# Substitutions in an antibody Fv designed against RNA polymerase subunit omega

Target, DNA-directed RNA polymerase subunit omega from Pseudomonadota: MARVTVEDCLEHVANRFELVMVATKRARDIAVRGEQPLVEWENDKPTVVALREIAQGLITPEMLDKD

Starting Fv: VH: EVQLVQSGAEVKKPGSSVKVSCKASGYTFSGTYYSWVRQAPGQGLEWMGEIFTYNGATYYAQKFQGRVTITADESTSTAYMELSSLRSEDTAVYYCARDWEGIVPFAYWGQGTLVTVSS VL: NFMLTQPHSVSESPGKTVTISCTRSSGRIKKHATQWYQQRPGSAPTTVIYRNDKKPSGVPDRFSGSIDSSSNSASLTISGLKTEDEADYYCQSTGSSPPDHVFGGGTKLTVL

Computed backbone of the complex, before any changes:
């Protein structure tokens, strides 16, 4: 994850547990449910795309309360 | 390896409720999706709803809205599905299923629980 | 919402290739991931294809998945057909609004 760090993500989520859970839900939404990524795919796996979104503050825990 | 073990078969009368359990082992229970899927005799698979075990968020198929309740108990690594106001057409095998890392839907399935609704 | 339509049954001889179709009634097949499940009699389903064309560990190479945007369909292809492949096969995908999971009606594969 050289292009995204846990430290970058933790500016936008409360802790590492929340990070994993938000990234899991978001990766599912873009990979399975057909939601559009808010960043370029760049040949990344869905989980990495979700982490890049979180690190940029584009996806937050509050935004995923509606499933 | 992940294993999902469901509670045993049940025989119910019309108008009653049933609660089926699904105990997970071999992997962390929290932080993933569990779904309930049923299959009437000789019929196909029908998704009933899901729960995200990190925050308890649930989503139900419209057909079952108001009759189904899906819950999870992290302390026992167990998901539950309760179906109320049972009718004969609810006779089916009820499966629980779990995602793998959120991106492999229904990756693991329980053995199924037969619920028979008869007078 | 939407439906996934599969043939009720298909049959083919051992060693041959079979393709099972799954046509999506609304929304683009490419937008939503399509999965395939195998169910043998008396058993729970198991995953043979996820996210259109990916295989879980342990699924033989002779199983493959694909999608076709022009027909708005997904396909499960089983080459080198074996008698143990005789089972019911279900496709599955999600909707956009509502985002429900939907299974196809299922296809009984008979190996003659």
């Amino acid at each position: 994850m050289a292009r995204v760090t846990v430290e970058d993500c933790l500016e936008h989520v409360a802790n590492r547990f929340e990070l994993v859970m938000v990234a899991t839900k978001r990766a599912r939404d873009i990979a399975v449910r057909g939601e559009q990524p808010l960043v370029e795919w760049e040949n990344d796996k869905p989980t990495v795309v979700a982490l890049r979104e979180i690190a940029q503050g584009l996806i937050t825990p509050e935004m995923l309360d509606k499933d | 390896e992940v294993q999902l073990v469901q509670s045993g078969a049940e025989v119910k009368k019309p108008g009653s409720s049933v609660k089926v359990s699904c105990k997970a082992s071999g992997y962390t229970f929290s932080g993933t999706y569990y779904s309930w899927v049923r299959q009437a005799p000789g019929q196909g698979l029908e998704w009933m709803g899901e729960i995200f075990t990190y925050n308890g968020a649930t989503y139900y198929a419209q057909k079952f809205q108001g009759r189904v309740t899906i819950t999870a108990d992290e302390s026992t690594s167990t998901a539950y599905m309760e179906l109320s106001s049972l009718r004969s057409e609810d006779t089916a095998v009820y499966y629980c299923a779990r995602d793998w890392e959120g991106i492999v839907p229904f990756a693991y399935w329980g053995q199924g629980t037969l619920v028979t609704v008869s007078s | 919402n939407f439906m996934l339509t599969q043939p009720h049954s298909v049959s083919e001889s051992p060693g041959k290739t079979v393709t099972i179709s799954c046509t999506r009634s609304s929304g683009r097949i490419k937008k939503h991931a399509t999965q395939w499940y195998q169910q043998r009699p008396g058993s729970a389903p198991t995953t043979v294809i996820y996210r259109n064309d990916k295989k879980p560990s342990g699924v033989p190479d002779r199983f493959s998945g694909s999608i076709d945007s022009s027909s708005n369909s997904a396909s499960l292809t089983i080459s080198g057909l074996k008698t143990e492949d005789e089972a019911d096969y279900y496709c599955q995908s999600t909707g956009s609004s509502p985002p429900d999971h939907v299974f196809g009606g299922g296809t009984k594969l008979t190996v003659l």

The site was largely helical. Target R28 formed salt bridges with VH E50 and VH D99, hydrogen-bonded to VL H101 and lay against VH Y33. Target F17 and M21 met aromatic residues of CDR-H2, while A27, A31, V32 and P46 offered nonpolar surface to CDR-H3 and the VL loops. Target R33, in a loop, contacted both chains.

Binder residues are marked VH or VL and numbered sequentially along each chain; unmarked residues belong to the target. All structures and binding outcomes were computed, not measured. Each step was applied to and compared with the current lead, initially the starting Fv.

## Step 1: VH F52Y and VL A33K

For the VH F52Y and VL A33K variant, predicted binding strength shrank. VH F52 had rested on M21, and VL A33 had lain against V32, hydrogen-bonded backbone to backbone. The added hydroxyl or long, charged lysine may have suited these nonpolar contacts poorly, but no reliable pose emerged.

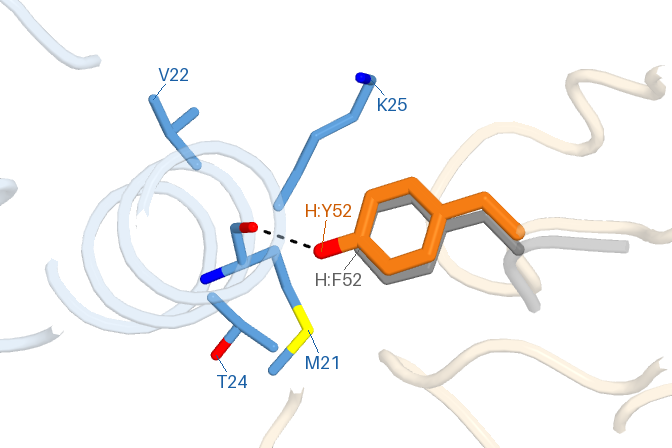
VH F52Y near target M21 and K25, with the old side chain gray, the new one orange and target residues blue. Each close-up shows one of several predicted models, with close polar atoms joined by dashes; the text follows the consensus of the predictions, so the two can differ.

## Step 2: VH G31E and VH I103G

Modeling suggested that VH G31E with VH I103G greatly loosened binding. VH G31 had only grazed T24, whereas VH I103 had covered A27 and P46. The variant's placement was uncertain; glycine presumably removed that cover, though the glutamate may also have contributed.

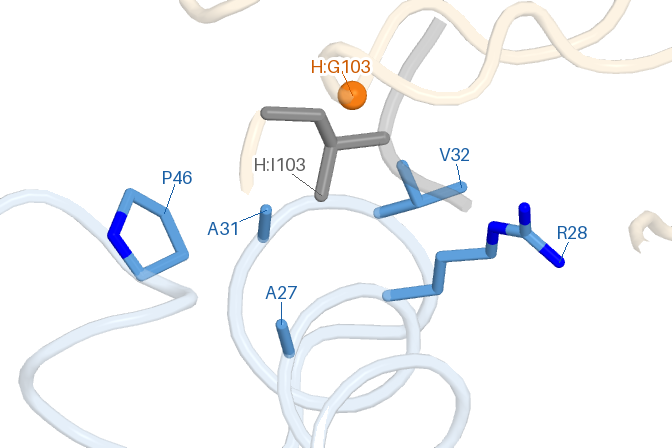
VH I103G near target A27 and P46.

## Step 3: VH Y33F and VH Y54F

The binder with VH Y33F and VH Y54F was predicted to underperform the current lead. VH Y33 had contacted R28, and VH Y54 had contacted F17 and M21. Both rings remained, suggesting that at least one hydroxyl mattered, but the old contacts did not explain why and the new ones were unresolved.

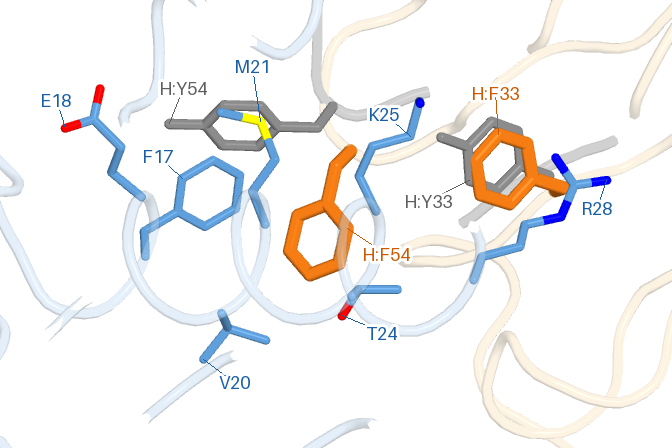
VH Y33F and VH Y54F with target F17, M21 and R28.

## Step 4: VH E50D and VH D99P

With VH E50D and VH D99P, the complex was expected to form far less readily. Both original acids had paired with R28, and VH E50 also with R33. No dependable structure resulted, but aspartate shortens one carboxylate's reach, while proline removes the other and constrains the backbone.

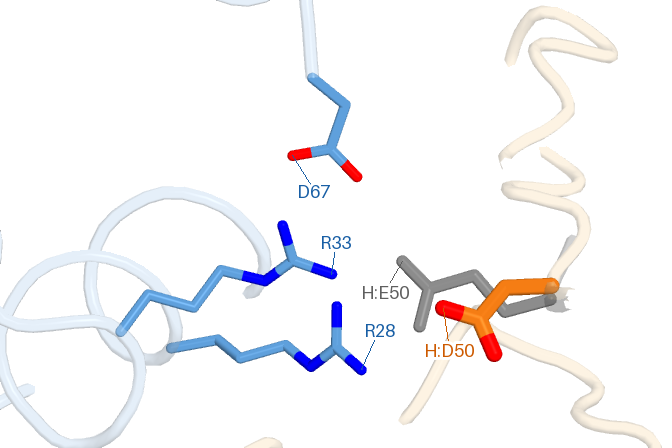
VH E50D, overlaid on the earlier pose, with target R28 and R33.

## Step 5: VL A33F and VL R51E

VL A33F with VL R51E probably impaired binding severely, according to the prediction. VL A33 had fitted against V32, and VL R51 against A31 and P46. Although the new geometry was uncertain, phenylalanine may have crowded the backbone hydrogen bond to V32, and glutamate offers less packing surface than arginine.

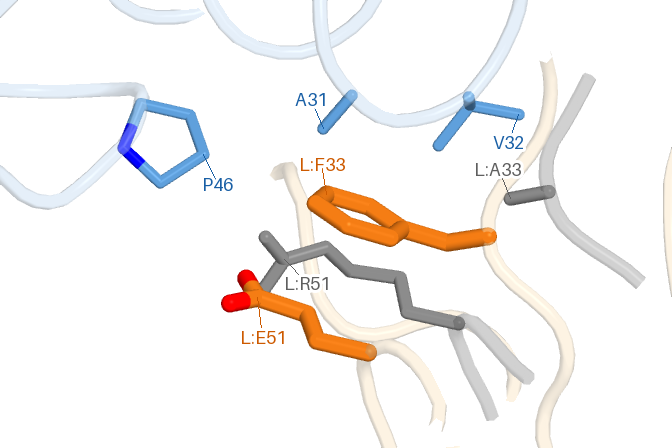
VL A33F and VL R51E with target A31, V32 and P46.

## Step 6: VL K55R

The VL K55R change was roughly neutral for computed binding and was not retained. Neither side chain contacted the target consistently, and the charge was conserved. Elsewhere, VH Y54 gained a hydrogen bond to E18 and VH F52 lost its packing against M21.

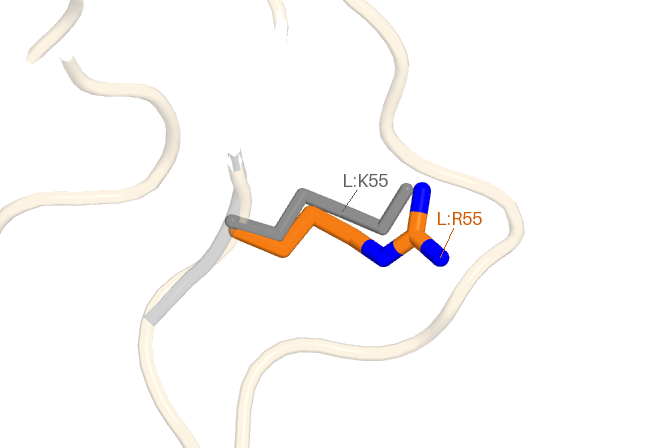
VL K55R, with no target residue close enough to draw.

## Step 7: VL R51E and VL G95F

For the VL R51E and VL G95F variant, predicted binding strength fell sharply. VL R51 had lain against A31 and P46, and VL G95 had brushed R33; their replacements could not be placed reliably. A second large loss involving VL R51E cast suspicion on the charge reversal, although each time it came with a bulky phenylalanine.

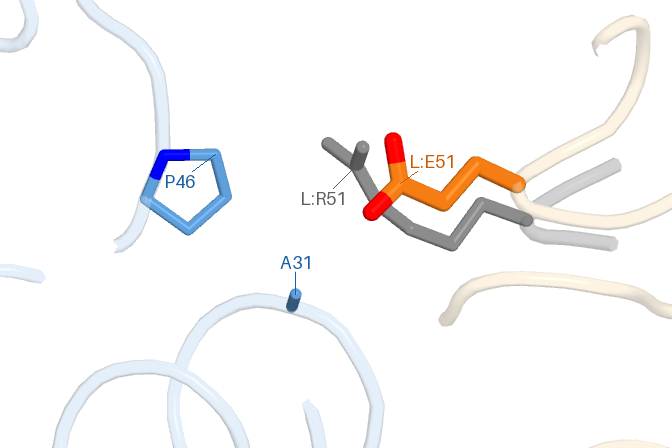
VL R51E near target A31 and P46.

## Step 8: VH E50Y and VH Y59F

Modeling indicated that VH E50Y with VH Y59F loosened binding greatly, leaving no credible pose. VH E50 had bridged R28 and R33, whereas VH Y59 had lacked a stable contact. Exchanging the acid for a large neutral ring was therefore the likelier cause.

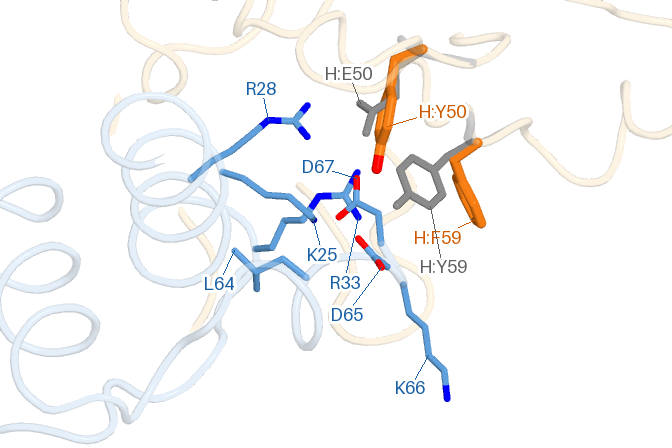
VH E50Y and VH Y59F, overlaid on the earlier pose, with target R28, R33 and D67.

## Step 9: VH F52E and VH D99Y

The binder with VH F52E and VH D99Y fell far short of the current lead in predicted binding. Its contacts could not be assigned. The pair removed both the ring against M21 and an acid paired with R28, and either loss could have been costly.

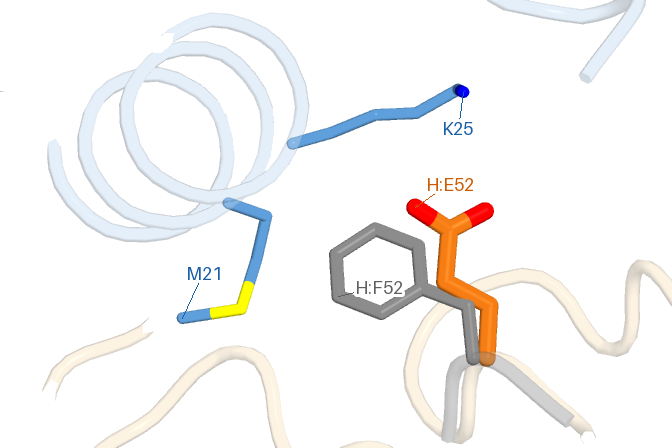
VH F52E, overlaid on the earlier pose, with target M21 and K25.

## Step 10: VH Y33L and VH Y54E

After VH Y33L and VH Y54E, the complex was expected to form much less readily. Its arrangement was uncertain. Leucine lacks the flat face that VH Y33 had presented to R28, and glutamate was plausibly a poor replacement for a ring against hydrophobic F17 and M21.

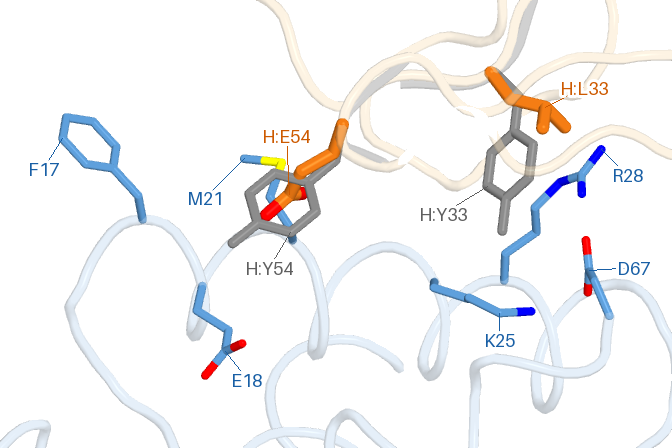
VH Y33L and VH Y54E, overlaid on the earlier pose, with target F17, M21 and R28.

## Step 11: VH F52E and VH I103Q

VH F52E with VH I103Q was predicted to impair binding severely. Polar groups replaced the hydrophobic side chains that had met M21, A27 and P46. Burying such groups carries a desolvation cost, a possible explanation in the absence of a trustworthy pose. The starting Fv remained the current lead.

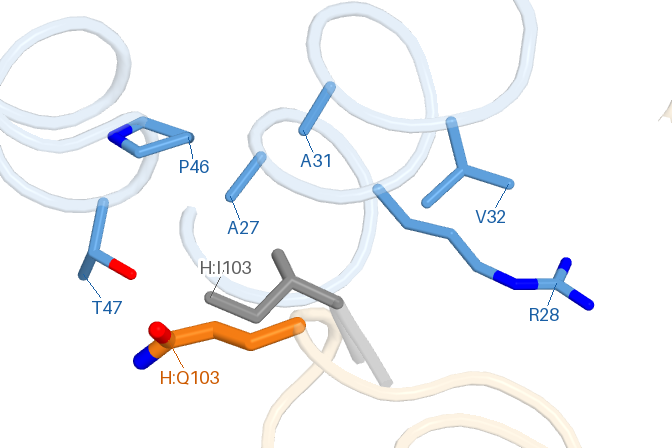
VH I103Q, overlaid on the earlier pose, with target A27 and P46.

## Step 12: VH I103Y

The VH I103Y change helped predicted binding, and the variant became the current lead. Tyrosine kept the contacts with A27 and P46 and also reached T47. Its broader ring apparently covered this surface more fully, outweighing the loss of packing between VL P99 and R33.

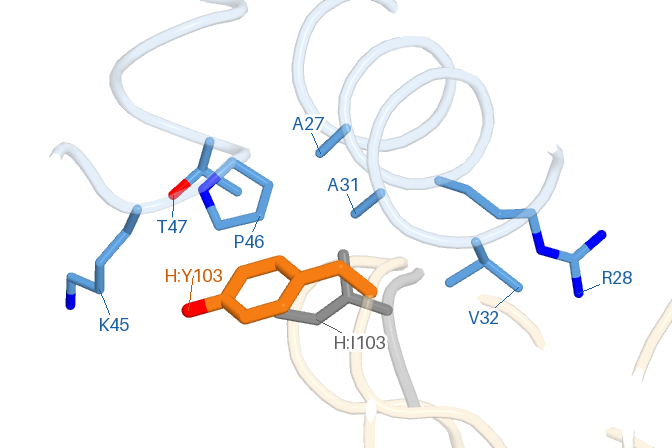
VH I103Y with target A27, P46 and T47.

## Step 13: VH A57R and VL S97G

For the VH A57R and VL S97G variant, computed binding strength grew, and both substitutions were carried forward. VH A57 had made no lasting contact, whereas arginine lightly touched the acidic D65 and D67. VL S97 had only grazed R33, whereas glycine hydrogen-bonded to it through the backbone. Charge complementarity, greater backbone freedom or both may have contributed.

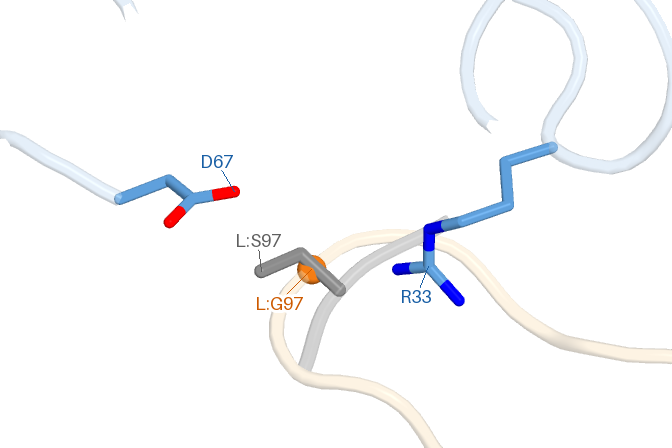
VL S97G with target R33 and D67.

## Step 14: VH E101T and VL D100W

The modeled complex suggested that VH E101T with VL D100W loosened binding. VH E101 had packed against and hydrogen-bonded to T47, but the shorter threonine merely skimmed T24, A27 and T47. VL D100 had brushed R33, and tryptophan found no steady partner. VH F52 also lost contact with T24. New contacts of VH R57 with the D65 backbone and VL P99 with R33 apparently did not compensate.

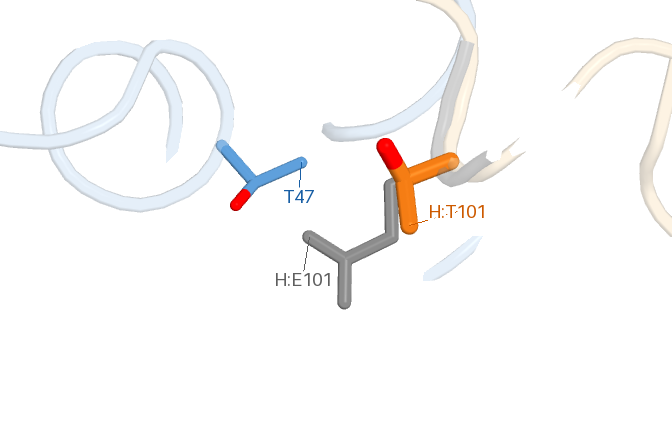
VH E101T beside target T47.

## Step 15: VH Y59K and VH G102E

The binder with VH Y59K and VH G102E was predicted to underperform the current lead. Lysine turned a marginal contact with D67 into a salt bridge but approached the like-charged R33. VH G102 had grazed T24, R28 and V32, whereas glutamate pressed against T24 and A27.

Meanwhile, VH E101 lost its contacts with T47 and VH Y103 its packing against A27, although VL T94 engaged V32 and R33. Repulsion or disturbance of CDR-H3 may have outweighed the gains.

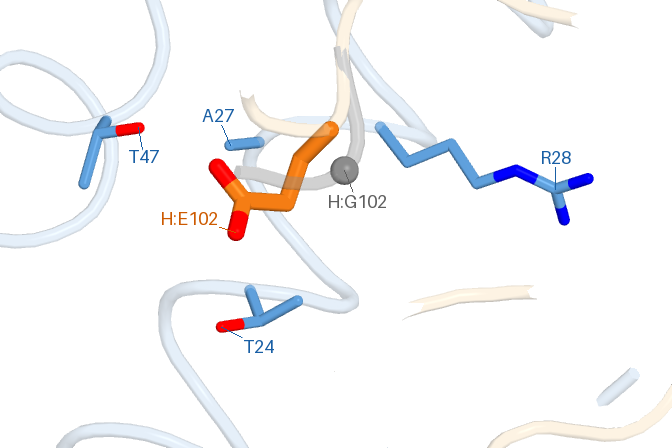
VH G102E with target T24, A27, R28 and T47.

## Step 16: VH Y54E and VH Y103G

With VH Y54E and VH Y103G, the complex was expected to form far less readily. VH Y54 had covered F17, E18 and M21 and hydrogen-bonded to the E18 backbone, while VH Y103 had covered A27, P46 and T47. No convincing pose remained, plausibly because two separate patches lost their aromatic partners.

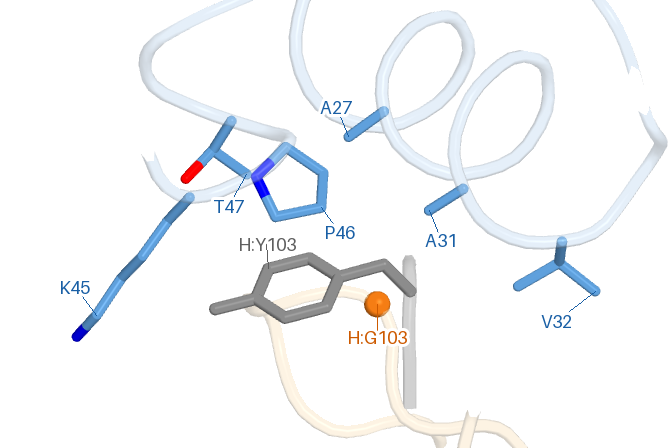
VH Y103G, overlaid on the earlier pose, with target A27, P46 and T47.

## Step 17: VH S30G and VL H32M

VH S30G with VL H32M probably improved binding, according to the model, and both joined the current lead. VL H32 had only skimmed V32 and R33, whereas the flexible methionine packed against R33. Neither residue at VH position 30 contacted the target steadily, and VH R57 gained a hydrogen bond to the D65 backbone. Methionine offered the more direct explanation, but an indirect effect of glycine could not be excluded.

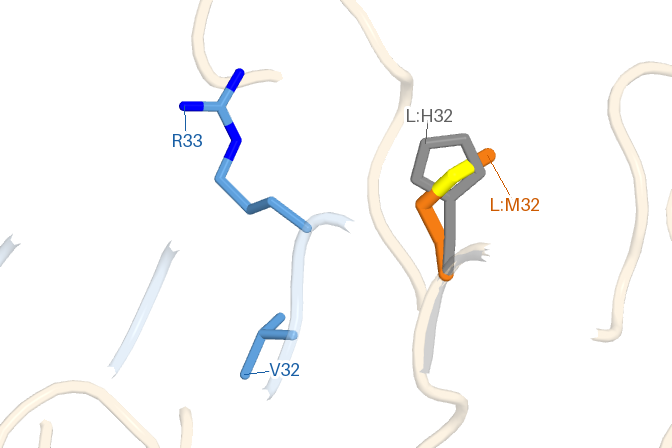
VL H32M beside target V32 and R33.

## Step 18: VH G102Q

The VH G102Q change hurt predicted binding greatly and was not retained. Glycine had lightly touched T24, R28 and V32; glutamine packed against T24. VH Y54 gained contact with T24 and VL K31 with G34, but VH E101 lost its hydrogen bond and packing with T47, and VH Y59 its hydrogen bond to D67. Glutamate at this position had accompanied the same loss at T47, suggesting that a long side chain here displaced its neighbor.

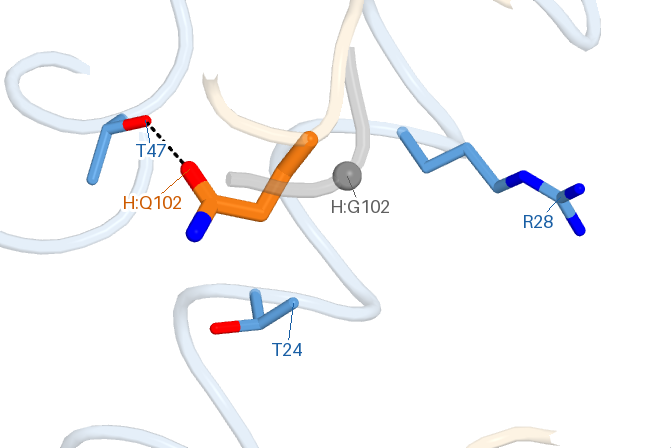
VH G102Q with target T24, R28 and T47.

## The resulting design and the target's preferences

The best design carried VH S30G, VH A57R, VH I103Y, VL H32M and VL S97G. It was predicted to bind far better than the starting Fv, with a confidently modeled interface.

Final Fv: VH: EVQLVQSGAEVKKPGSSVKVSCKASGYTFGGTYYSWVRQAPGQGLEWMGEIFTYNGRTYYAQKFQGRVTITADESTSTAYMELSSLRSEDTAVYYCARDWEGYVPFAYWGQGTLVTVSS VL: NFMLTQPHSVSESPGKTVTISCTRSSGRIKKMATQWYQQRPGSAPTTVIYRNDKKPSGVPDRFSGSIDSSSNSASLTISGLKTEDEADYYCQSTGSGPPDHVFGGGTKLTVL

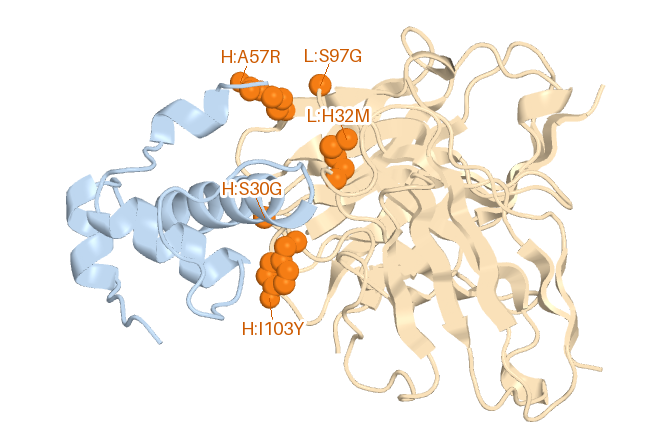
The whole final complex, with the target pale blue, the binder pale orange and side chains that differ from the start as orange spheres.

The predictions favored enclosing target R28 with acids at VH 50 and VH 99, tyrosine at VH 33 and a hydrogen-bonding histidine at VL 101. They also favored aromatic cover for the nonpolar patches: VH F52 and VH Y54 around M21 and F17, and VH Y103 across A27, A31, P46 and T47. VL R51 shared the latter patch, while VH P105 and the small VL A33 met V32.

At the periphery, the preferred design placed VH E101 against T47, VH R57 and VH Y59 against the acidic D65 and D67, and VL M32 and the VL G97 backbone against R33.

The predictions disfavored shortening or removing the acids around R28, replacing hydrophobic contacts with polar residues or glycine, reversing the charge at VL 51, and adding bulk at VL 33 or VH 102. Most of these preferences were inferred from paired substitutions; only the benefit of tyrosine at VH 103 and the cost of glutamine at VH 102 were isolated.